# Tuning an antibody Fv against a Streptomyces acyl carrier protein

Target, acyl carrier protein from Streptomyces: MSHDLVKDLVVRTAADVLGVRPEDVAQAGDLTEFSTYTSFRALDIVESLEQHLGVEVDAPDLIPHNLRRIDALCRMFRPRAESGPAQMPKEPHGV

Starting Fv, numbered sequentially along each chain: VH: QVQLVQSGAEVKKPGSSVKVSCKASGYTFSSRVMHWVRQAPGQGLEWIGYILLLFGKIEYNQKFKDKATITADESTNTAYMELSSLRSEDTAVYYCARGSGRFSYWGQGTLVTVSS VL: DIQMTQSPSTLSASVGDRVTITCSASSSIFNVHWYQQKPGKAPKLLIYTTSNLASGVPARFSGSGSGTEFTLTISSLQPDDFATYYCHQYNHPSWTFGQGTKVEVK

A model of the two together, with the target as the first chain:
């Protein structure tokens, strides 16, 4: 994964917001593993990424599953590189 | 572009109430946190509370729990803050602001003057 | 409750000066945000998460710090920078702002 700049950014941003080491975030399956995790800080991670990247994610993507997993956060922010007909099966339902 | 447009200035008598509005545009209103912040004349900023429809949450600074009531109307993309039992020390500019941990977007402010 | 104390409360400076504003927290926190406010205007987000410039903020602004001590620096003050600056913590309940630092013309 030598060119996964989005993952590097997501890991560092989550670590900064949660007050934990990036190495621990990179190895976590779920950000709720950290005692500092709250739903508010989960949104703060998203908003920090939005500010840094100059984008705003769609409201349906703002669901608990997408907010607490590094792979899901990466999917929200990485442009779809897939050339095939399949998109991610589910766009998150924000409300 | 995200915009927050607040209702106009109000002059109120002590003991009355006022409801300030904040109309949002440029994003999905229910998906983001809307805060209320006040600034008394010549003073700093003071957080009042927030509403987040996405998670069904409303929270208040304990100082304002009996003073302010925060609501929203999703059909009009409008947040409201009602101040009750107004006193002269409630004279301030009241701002709405969007953001979870940082206030990236601010309304223009609504001056509420409570004449003694 | 976390108290945020800014220093100085007022700062007189000239265009071209290096300006440093400090923000002290009563107990350890992760990060602060900085806001700029001009008279009659709403605050504007300047720096988020201690050191990141908000969109459209000139590179002469910078932030640093950790724990209980945080700084905002303007490397070469410009006419547009005369304003009041607020630090803000939200890491702990009862989110609080510093009392503000007014940067005014010398």
């Amino acid at each position: 994964m030598s060119h996964d700049l989005v993952k590097d950014l997501v890991v560092r941003t989550a670590a900064d917001v949660l007050g934990v080491r990036p190495e621990d975030v990179a190895q976590a399956g779920d950000l709720t593993e950290f005692s500092t995790y709250t739903s508010f800080r989960a949104l703060d991670i998203v908003e920090s990424l939005e500010q840094h990247l100059g984008v705003e994610v769609d409201a349906p993507d703002l669901i608990p599953h997408n907010l607490r997993r590094i792979d899901a956060l990466c999917r929200m922010f990485r442009p779809r590189a897939e050339s095939g007909p399949a998109q991610m099966p589910k766009e998150p339902h924000g409300v | 572009q995200v915009q927050l447009v607040q209702s106009g200035a109000e002059v109120k008598k002590p003991g009355s109430s006022v409801k300030v509005s904040c109309k949002a545009s440029g994003y999905t209103f229910s998906s983001r946190v809307m805060h209320w912040v006040r600034q008394a004349p010549g003073q700093g900023l003071e957080w009042i509370g927030y509403i987040l429809l996405l998670f069904g949450k409303i929270e208040y600074n304990q100082k304002f729990k009996d003073k302010a009531t925060i609501t929203a109307d999703e059909s009009t993309n409008t947040a409201y803050m009602e101040l009750s039992s107004l006193r002269s020390e409630d004279t301030a500019v009241y701002y709405c602001a969007r953001g979870s941990g940082r206030f990236s977007y601010w309304g223009q402010g609504t001056l509420v003057t409570v004449s003694s | 409750d976390i108290q945020m104390t800014q220093s100085p409360s007022t700062l007189s400076a000239s265009v071209g000066d290096r300006v440093t504003i400090t923000c002290s927290a009563s107990s350890s926190i992760f990060n602060v945000h900085w806001y700029q406010q001009k008279p009659g205007k709403a605050p504007k987000l300047l720096i988020y998460t201690t050191s990141n410039l908000a969109s459209g903020v000139p590179a002469r602004f910078s932030g640093s710090g950790s724990g209980t001590e945080f700084t905002l620096t303007i490397s070469s003050l410009q006419p547009d920078d005369f304003a009041t600056y607020y630090c803000h913590q939200y890491n702990h309940p009862s989110w609080t702002f510093g009392q503000g630092t007014k940067v005014e013309v010398k």

All structures and outcomes here came from computational prediction, with nothing measured in an assay.

## Trial 1: heavy M34I, light F30V

Heavy Met34 had no steady target contact, while light Phe30 in CDR-L1 rested against target Gly19, Thr36 and Arg41. The prediction was that, with these changes, the target would be held about as tightly as before, so neither was kept. Heavy Ile34 made no steady contact either, and light Val30 retained only Arg41, suggesting that the ring was dispensable.

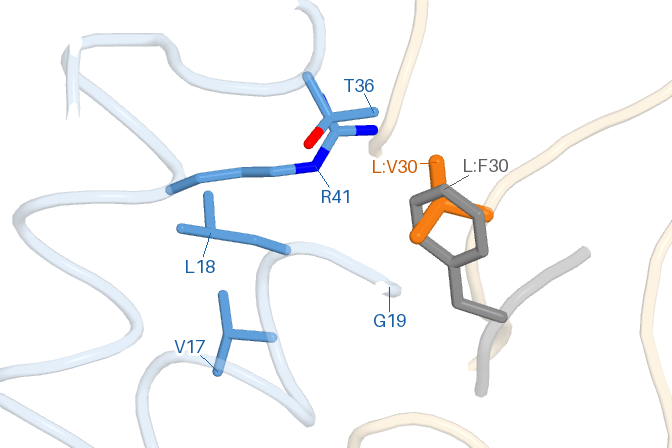
Light F30V near target Gly19, Thr36 and Arg41, with the old side chain gray, the new one orange and the target blue. Here and below, any dashes link polar atoms that lie close in one sampled model; the text goes by what most predictions agree on, which may be fewer bonds.

## Trial 2: heavy S104G, light Y90L

Heavy Ser104 grazed target Gln51, and light Tyr90 in CDR-L3 hydrogen-bonded to target Asp44. Against the baseline, predicted binding was judged about equivalent, and the baseline stayed. Heavy Gly104 lost contact, while light Leu90 settled against target Phe40, perhaps offsetting the missing hydrogen bond with nonpolar contact.

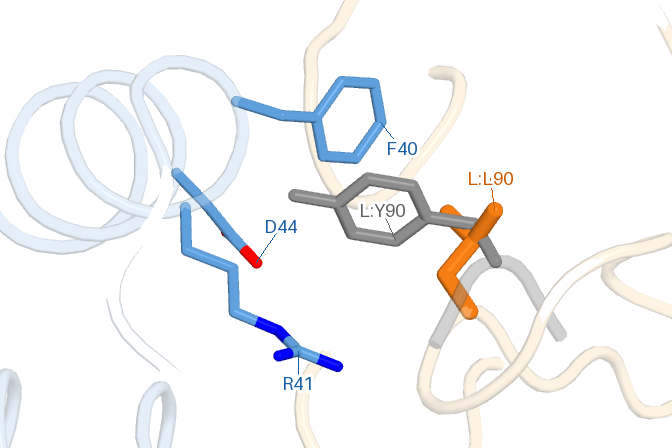
Light Y90L with target Phe40, Arg41 and Asp44.

## Trial 3: heavy G99L, light Y48V

Heavy Gly99 in CDR-H3 brushed target Glu47, and the light framework residue Tyr48 lay against target Gln51. The pair was expected to weaken the complex greatly and was dropped. The variant could not be placed reliably, so contacts offered no explanation, though leucine may have crowded a loop that needed glycine's flexibility.

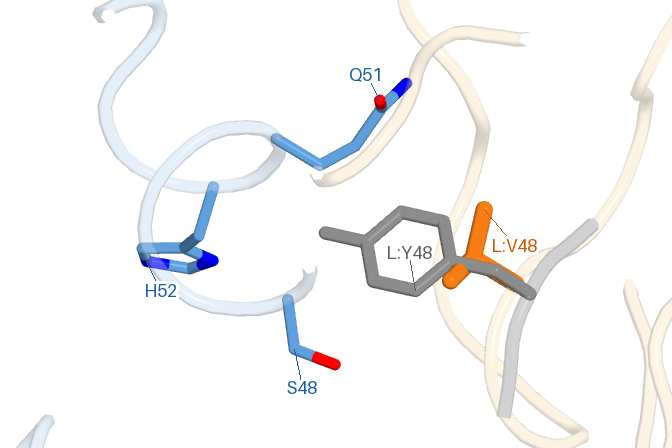
Light Y48V laid onto the earlier pose, with target Ser48, Gln51 and His52.

## Trial 4: heavy V33A/R98D

Heavy Val33 in CDR-H1 touched target Phe40, and heavy Arg98 formed a salt bridge with target Glu56. Binding was expected to fall far below the baseline, so both changes were discarded. Heavy Ala33 still reached Phe40, but heavy Asp98 had no steady partner. Putting a negative charge near an acidic patch was the likelier problem.

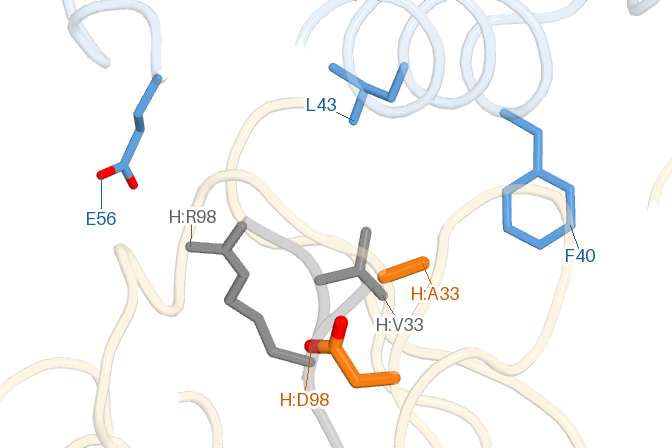
Heavy V33A/R98D with target Phe40, Leu43 and Glu56.

## Trial 5: heavy L54P/S100H

Heavy Leu54 in CDR-H2 skimmed target Leu62, while heavy Ser100 sat against target Leu43 and hydrogen-bonded to Asp44 and Glu47. If adopted, these changes were predicted to loosen the hold on the target severely, and they were left out. No trustworthy pose emerged. Histidine may have been too large so close to the target helix, or proline may have distorted CDR-H2.

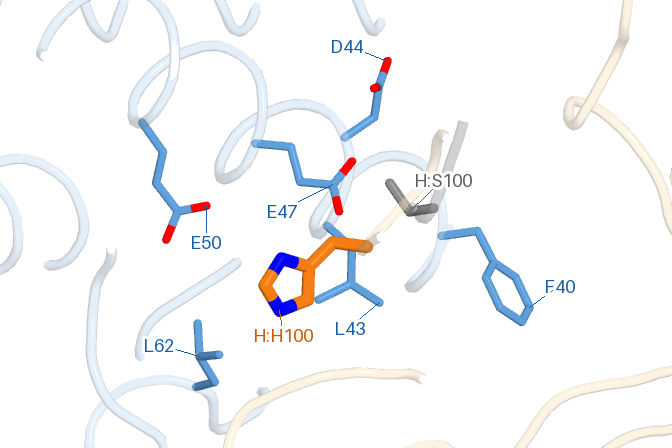
Heavy S100H with target Leu43, Asp44 and Glu47.

## Trial 6: heavy V33P/S100A

Heavy Val33 touched only target Phe40, and heavy Ser100 made its polar contacts with target Asp44 and Glu47. Predicted binding was judged better, and this variant became the baseline. Heavy Pro33 covered both Phe40 and Leu43. Heavy Ala100 nestled against Phe40, Leu43 and Asp44, keeping the backbone hydrogen bond to Glu47. Compact nonpolar side chains seemed to suit this patch, although neither change was tested alone.

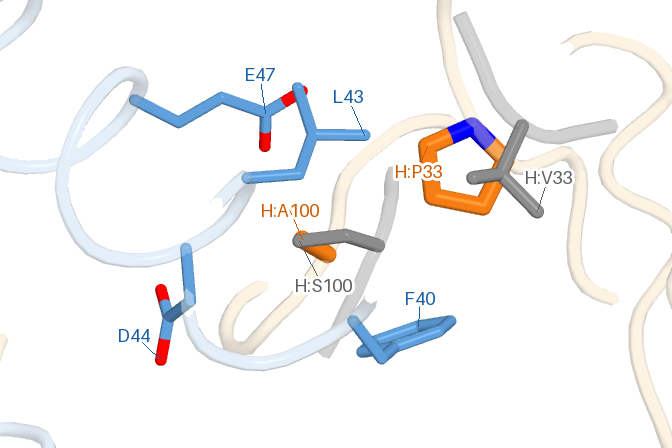
Heavy V33P/S100A with target Phe40, Leu43, Asp44 and Glu47.

## Trial 7: heavy P33H/A100L, light Y90I

Heavy Pro33 and Ala100 shared target Phe40 and Leu43, and light Tyr90 leaned on target Asp44. The trio was expected to weaken the complex sharply and was not retained. Heavy His33 only grazed Leu43, heavy Leu100 met Leu43, Val46 and Glu47, and light Ile90 stayed on Asp44. Both heavy positions lost Phe40, suggesting that the larger side chains spoiled the close fit.

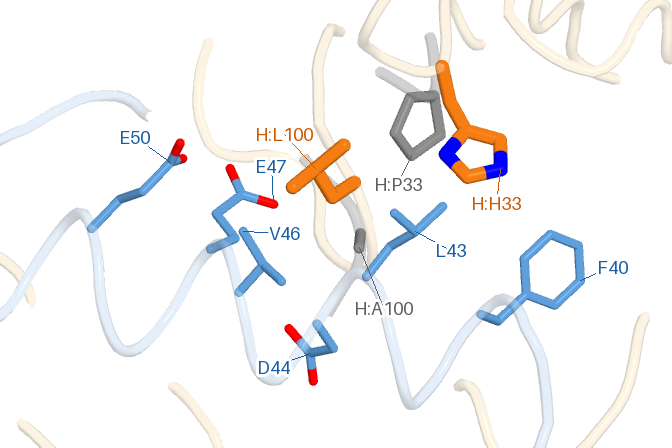
Heavy P33H/A100L with target Phe40, Leu43, Val46 and Glu47.

## Trial 8: heavy R32F, light F30H

Heavy Arg32 in CDR-H1 formed salt bridges with target Glu47, Glu50 and Glu56, while light Phe30 touched target Leu18, Gly19 and Thr36. Binding was expected to drop steeply, so the baseline stood. Heavy Phe32 merely rested on Glu47, light His30 lost steady contact, and the bridge from heavy Arg98 to Glu56 vanished. Removing the charge that matched this glutamate cluster probably mattered most.

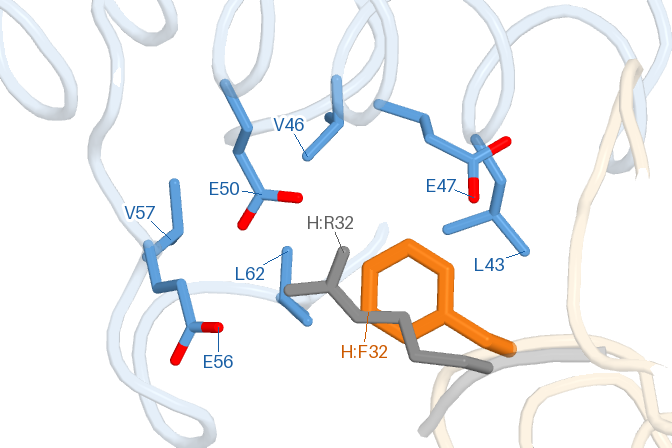
Heavy R32F with target Glu47, Glu50 and Glu56.

## Trial 9: heavy P33V/A100S, light N31S

This restored the original heavy residues over target Phe40 and Leu43, and replaced light Asn31, which bonded to the backbone of target Asp16. The variant was predicted to hold the target more weakly and was set aside. Heavy Val33 lost Leu43, and light Ser31 had no steady contact. Heavy Ser100 regained hydrogen bonds, but these apparently did not cover the losses.

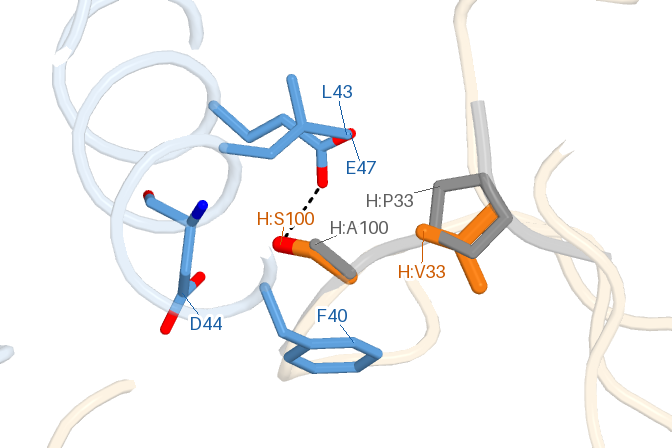
Heavy P33V/A100S with target Phe40, Leu43, Asp44 and Glu47.

## Trial 10: heavy S31V/P33W/Y50V

Heavy Ser31 lightly touched target Leu43, Ala59 and Leu62, heavy Pro33 covered Phe40 and Leu43, and heavy Tyr50 met Phe40. Predicted binding was judged worse, and nothing was carried forward. Heavy Val31 pressed on Ala59 and Leu62, heavy Trp33 added target Ser39, and heavy Val50 kept Phe40. These contacts did not explain the decline, though tryptophan may have crowded neighboring heavy Arg32, which stopped resting against Glu47.

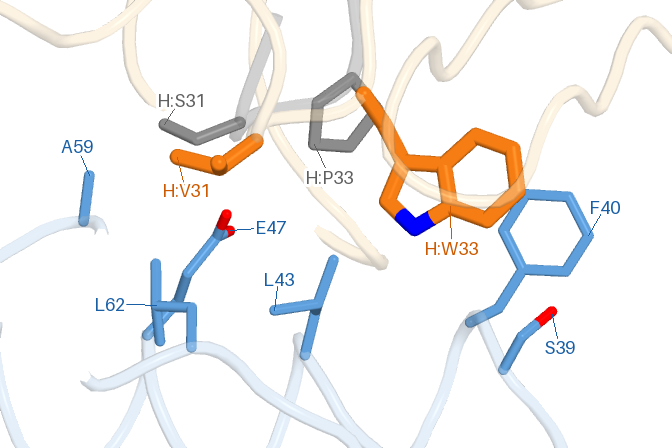
Heavy S31V/P33W with target Ser39, Phe40, Leu43, Ala59 and Leu62.

## Trial 11: heavy G99L/R102F

Heavy Gly99 brushed target Phe40 and Glu47, while heavy Arg102 formed a salt bridge with target Asp44 and hydrogen bonds to Glu47 and Ser48. The changes were expected to weaken the complex greatly and were dropped. The pose shifted: heavy Leu99 bonded through its backbone to target Gln51, and heavy Phe102 landed on target Gly54, Val55 and Glu56. Lost charge, added bulk or both probably dislodged CDR-H3.

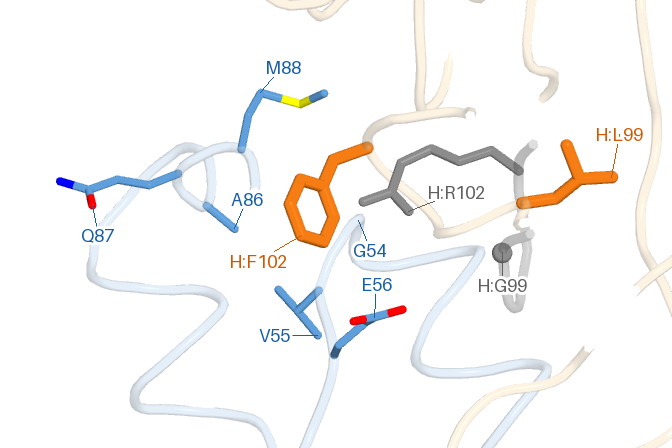
Heavy G99L/R102F, with the old binder laid onto the new pose, near target Gly54, Val55 and Glu56.

## Trial 12: heavy G101Y/R102T

Both heavy residues engaged target Asp44, Gly101 through its backbone and Arg102 through its charge. Binding was expected to decrease, so the baseline remained. Heavy Tyr101 lay across target Phe40, Arg41 and Asp44, but heavy Thr102 kept only a hydrogen bond to Asp44. The added surface seemingly could not replace the arginine's interactions.

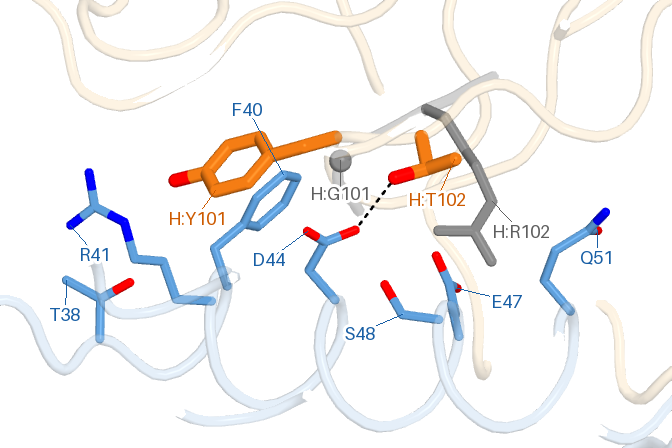
Heavy G101Y/R102T with target Phe40, Arg41, Asp44 and Glu47.

## Trial 13: heavy F55W, light F30V

Heavy Phe55 in CDR-H2 touched only target Ser39, and light Phe30 touched target Leu18, Gly19 and Thr36. With these changes, the target was predicted to be held more tightly, making this the baseline. Heavy Trp55 spread over Ser39, Phe40, Leu43 and Leu67, while light Val30 met Thr36 and Arg41. Since F30V had appeared in a neutral pair in trial 1, the broader ring was the likelier contributor.

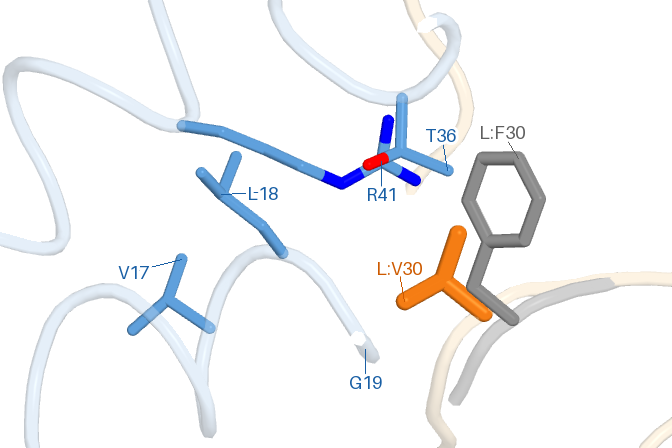
Light F30V, with the old binder laid onto the new pose, near target Leu18, Gly19, Thr36 and Arg41.

## Trial 14: heavy G101R, light N31L/Y48K

Heavy Gly101 grazed target Asp44, light Asn31 bonded to the backbone of target Asp16, and light Tyr48 skimmed target His52 and Val95. Predicted binding was judged far worse, and all three were discarded. Without a reliable pose, the cause stayed uncertain. Leucine could not replace the asparagine's side-chain hydrogen bond, and heavy Arg101 may have been repelled by target Arg41.

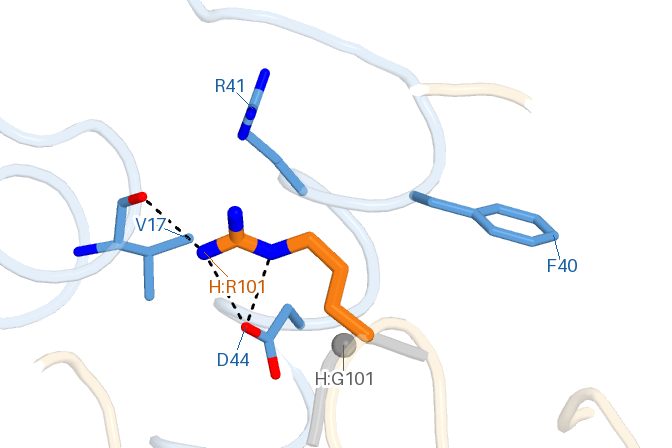
Heavy G101R with target Phe40, Arg41 and Asp44.

## Trial 15: heavy R32P, light N31K/T49S

Heavy Arg32 formed salt bridges with target Glu47 and Glu50. Light Asn31 and Thr49 both bonded to target Asp16, with Thr49 also touching Val17. The set was expected to weaken the complex and was not kept. Heavy Pro32 scarcely reached Glu47, light Ser49 kept only its hydrogen bond, and light Lys31 gained a salt bridge to Asp16. That gain apparently fell short of replacing the lost contacts.

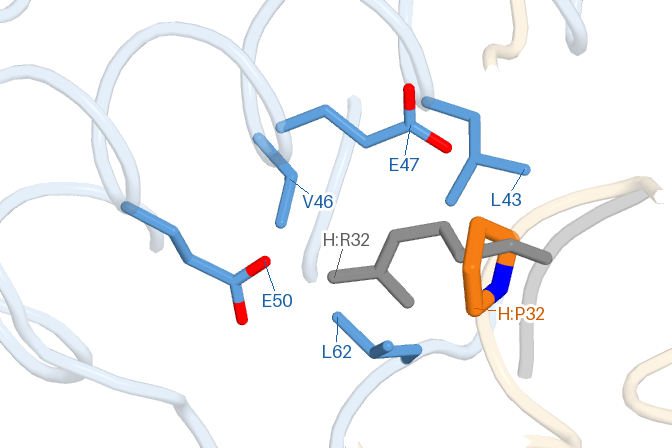
Heavy R32P with target Leu43, Glu47 and Glu50.

## Trial 16: heavy G101T, light A54L/P93N

Heavy Gly101 only brushed target Asp44, and light Ala54 and Pro93 had no steady contacts. Binding was expected to increase, and all three changes entered the baseline. Heavy Thr101 touched target Phe40 and hydrogen-bonded to Asp44 through both backbone and side chain. Light Leu54 reached target Gln51, while light Asn93 stayed free. Threonine's methyl and hydroxyl plausibly suited this mixed surface, but its contribution was not isolated.

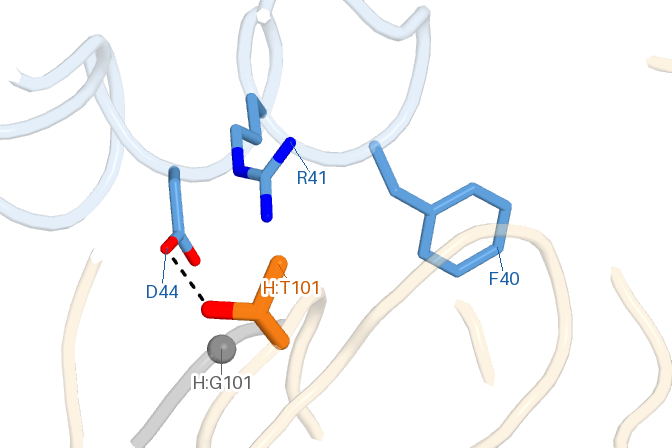
Heavy G101T with target Phe40, Arg41 and Asp44.

## Trial 17: heavy Y50F/Y105F

Heavy Tyr50 lay against target Phe40, and heavy Tyr105 grazed target Glu56. The target was predicted to be held about equally tightly, so the baseline stayed. Heavy Phe50 kept Phe40, while heavy Phe105 had no steady contact. Neither hydroxyl seemed important.

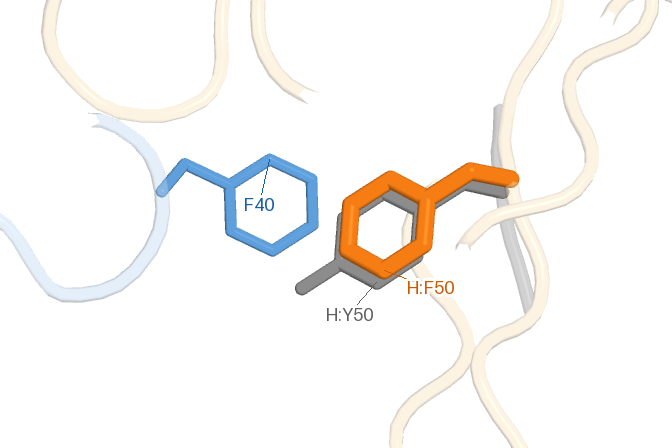
Heavy Y50F with target Phe40.

## Trial 18: heavy Y27N, light W95L

Heavy Tyr27 had no steady target contact, whereas light Trp95 in CDR-L3 bordered target Phe40. Predicted binding was judged worse, and the pair was dropped. Heavy Asn27 just brushed target Glu56 and Ala59, and both light Leu95 and heavy Leu52 lost Phe40. Opening the pocket around that ring was a likely cause, though CDR-H1 may also have lost internal support.

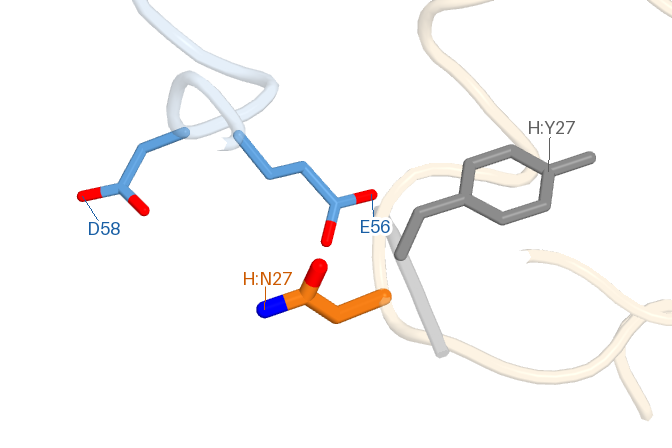
Heavy Y27N with target Glu56 and Asp58.

## The resulting design

The best design came from trial 16 and carried heavy V33P/F55W/S100A/G101T and light F30V/A54L/P93N. It was predicted to bind far better than the start, with a confidently modelled interface.

Final sequence: VH: QVQLVQSGAEVKKPGSSVKVSCKASGYTFSSRPMHWVRQAPGQGLEWIGYILLLWGKIEYNQKFKDKATITADESTNTAYMELSSLRSEDTAVYYCARGATRFSYWGQGTLVTVSS VL: DIQMTQSPSTLSASVGDRVTITCSASSSIVNVHWYQQKPGKAPKLLIYTTSNLLSGVPARFSGSGSGTEFTLTISSLQPDDFATYYCHQYNHNSWTFGQGTKVEVK

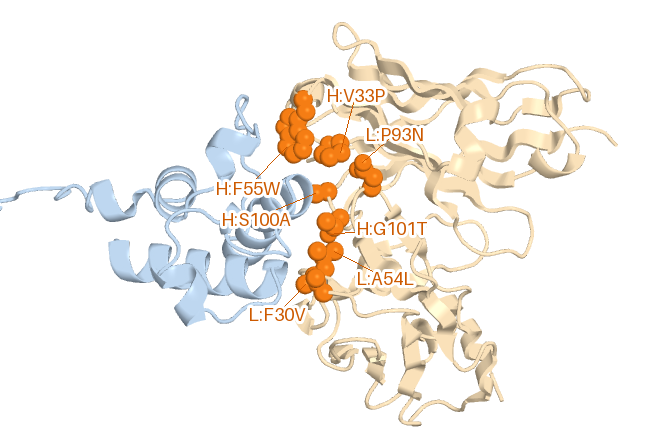
The final complex, with the target pale blue, the binder pale orange and the changed side chains as orange spheres.

## What this target wants

The predictions favored enclosing target Phe40 and Leu43 with compact residues at heavy 33 and 100 (proline and alanine), surrounded by aromatics at heavy 50, heavy 55 and light 95. Beside them, a threonine at heavy 101 could meet both Phe40 and Asp44.

They also favored arginines at heavy 32, 98 and 102, facing target Asp44, Glu47, Glu50 and Glu56. At the edge, light Asn31 and Thr49 met target Asp16 and Val17, and light Tyr48 and Leu54 met Gln51.

The changes to avoid, going by these predictions, were removing those arginines, adding bulk at heavy 33, 99, 100 or 101, and shrinking light Trp95. Every trial combined changes, so these single-position preferences remained inferences.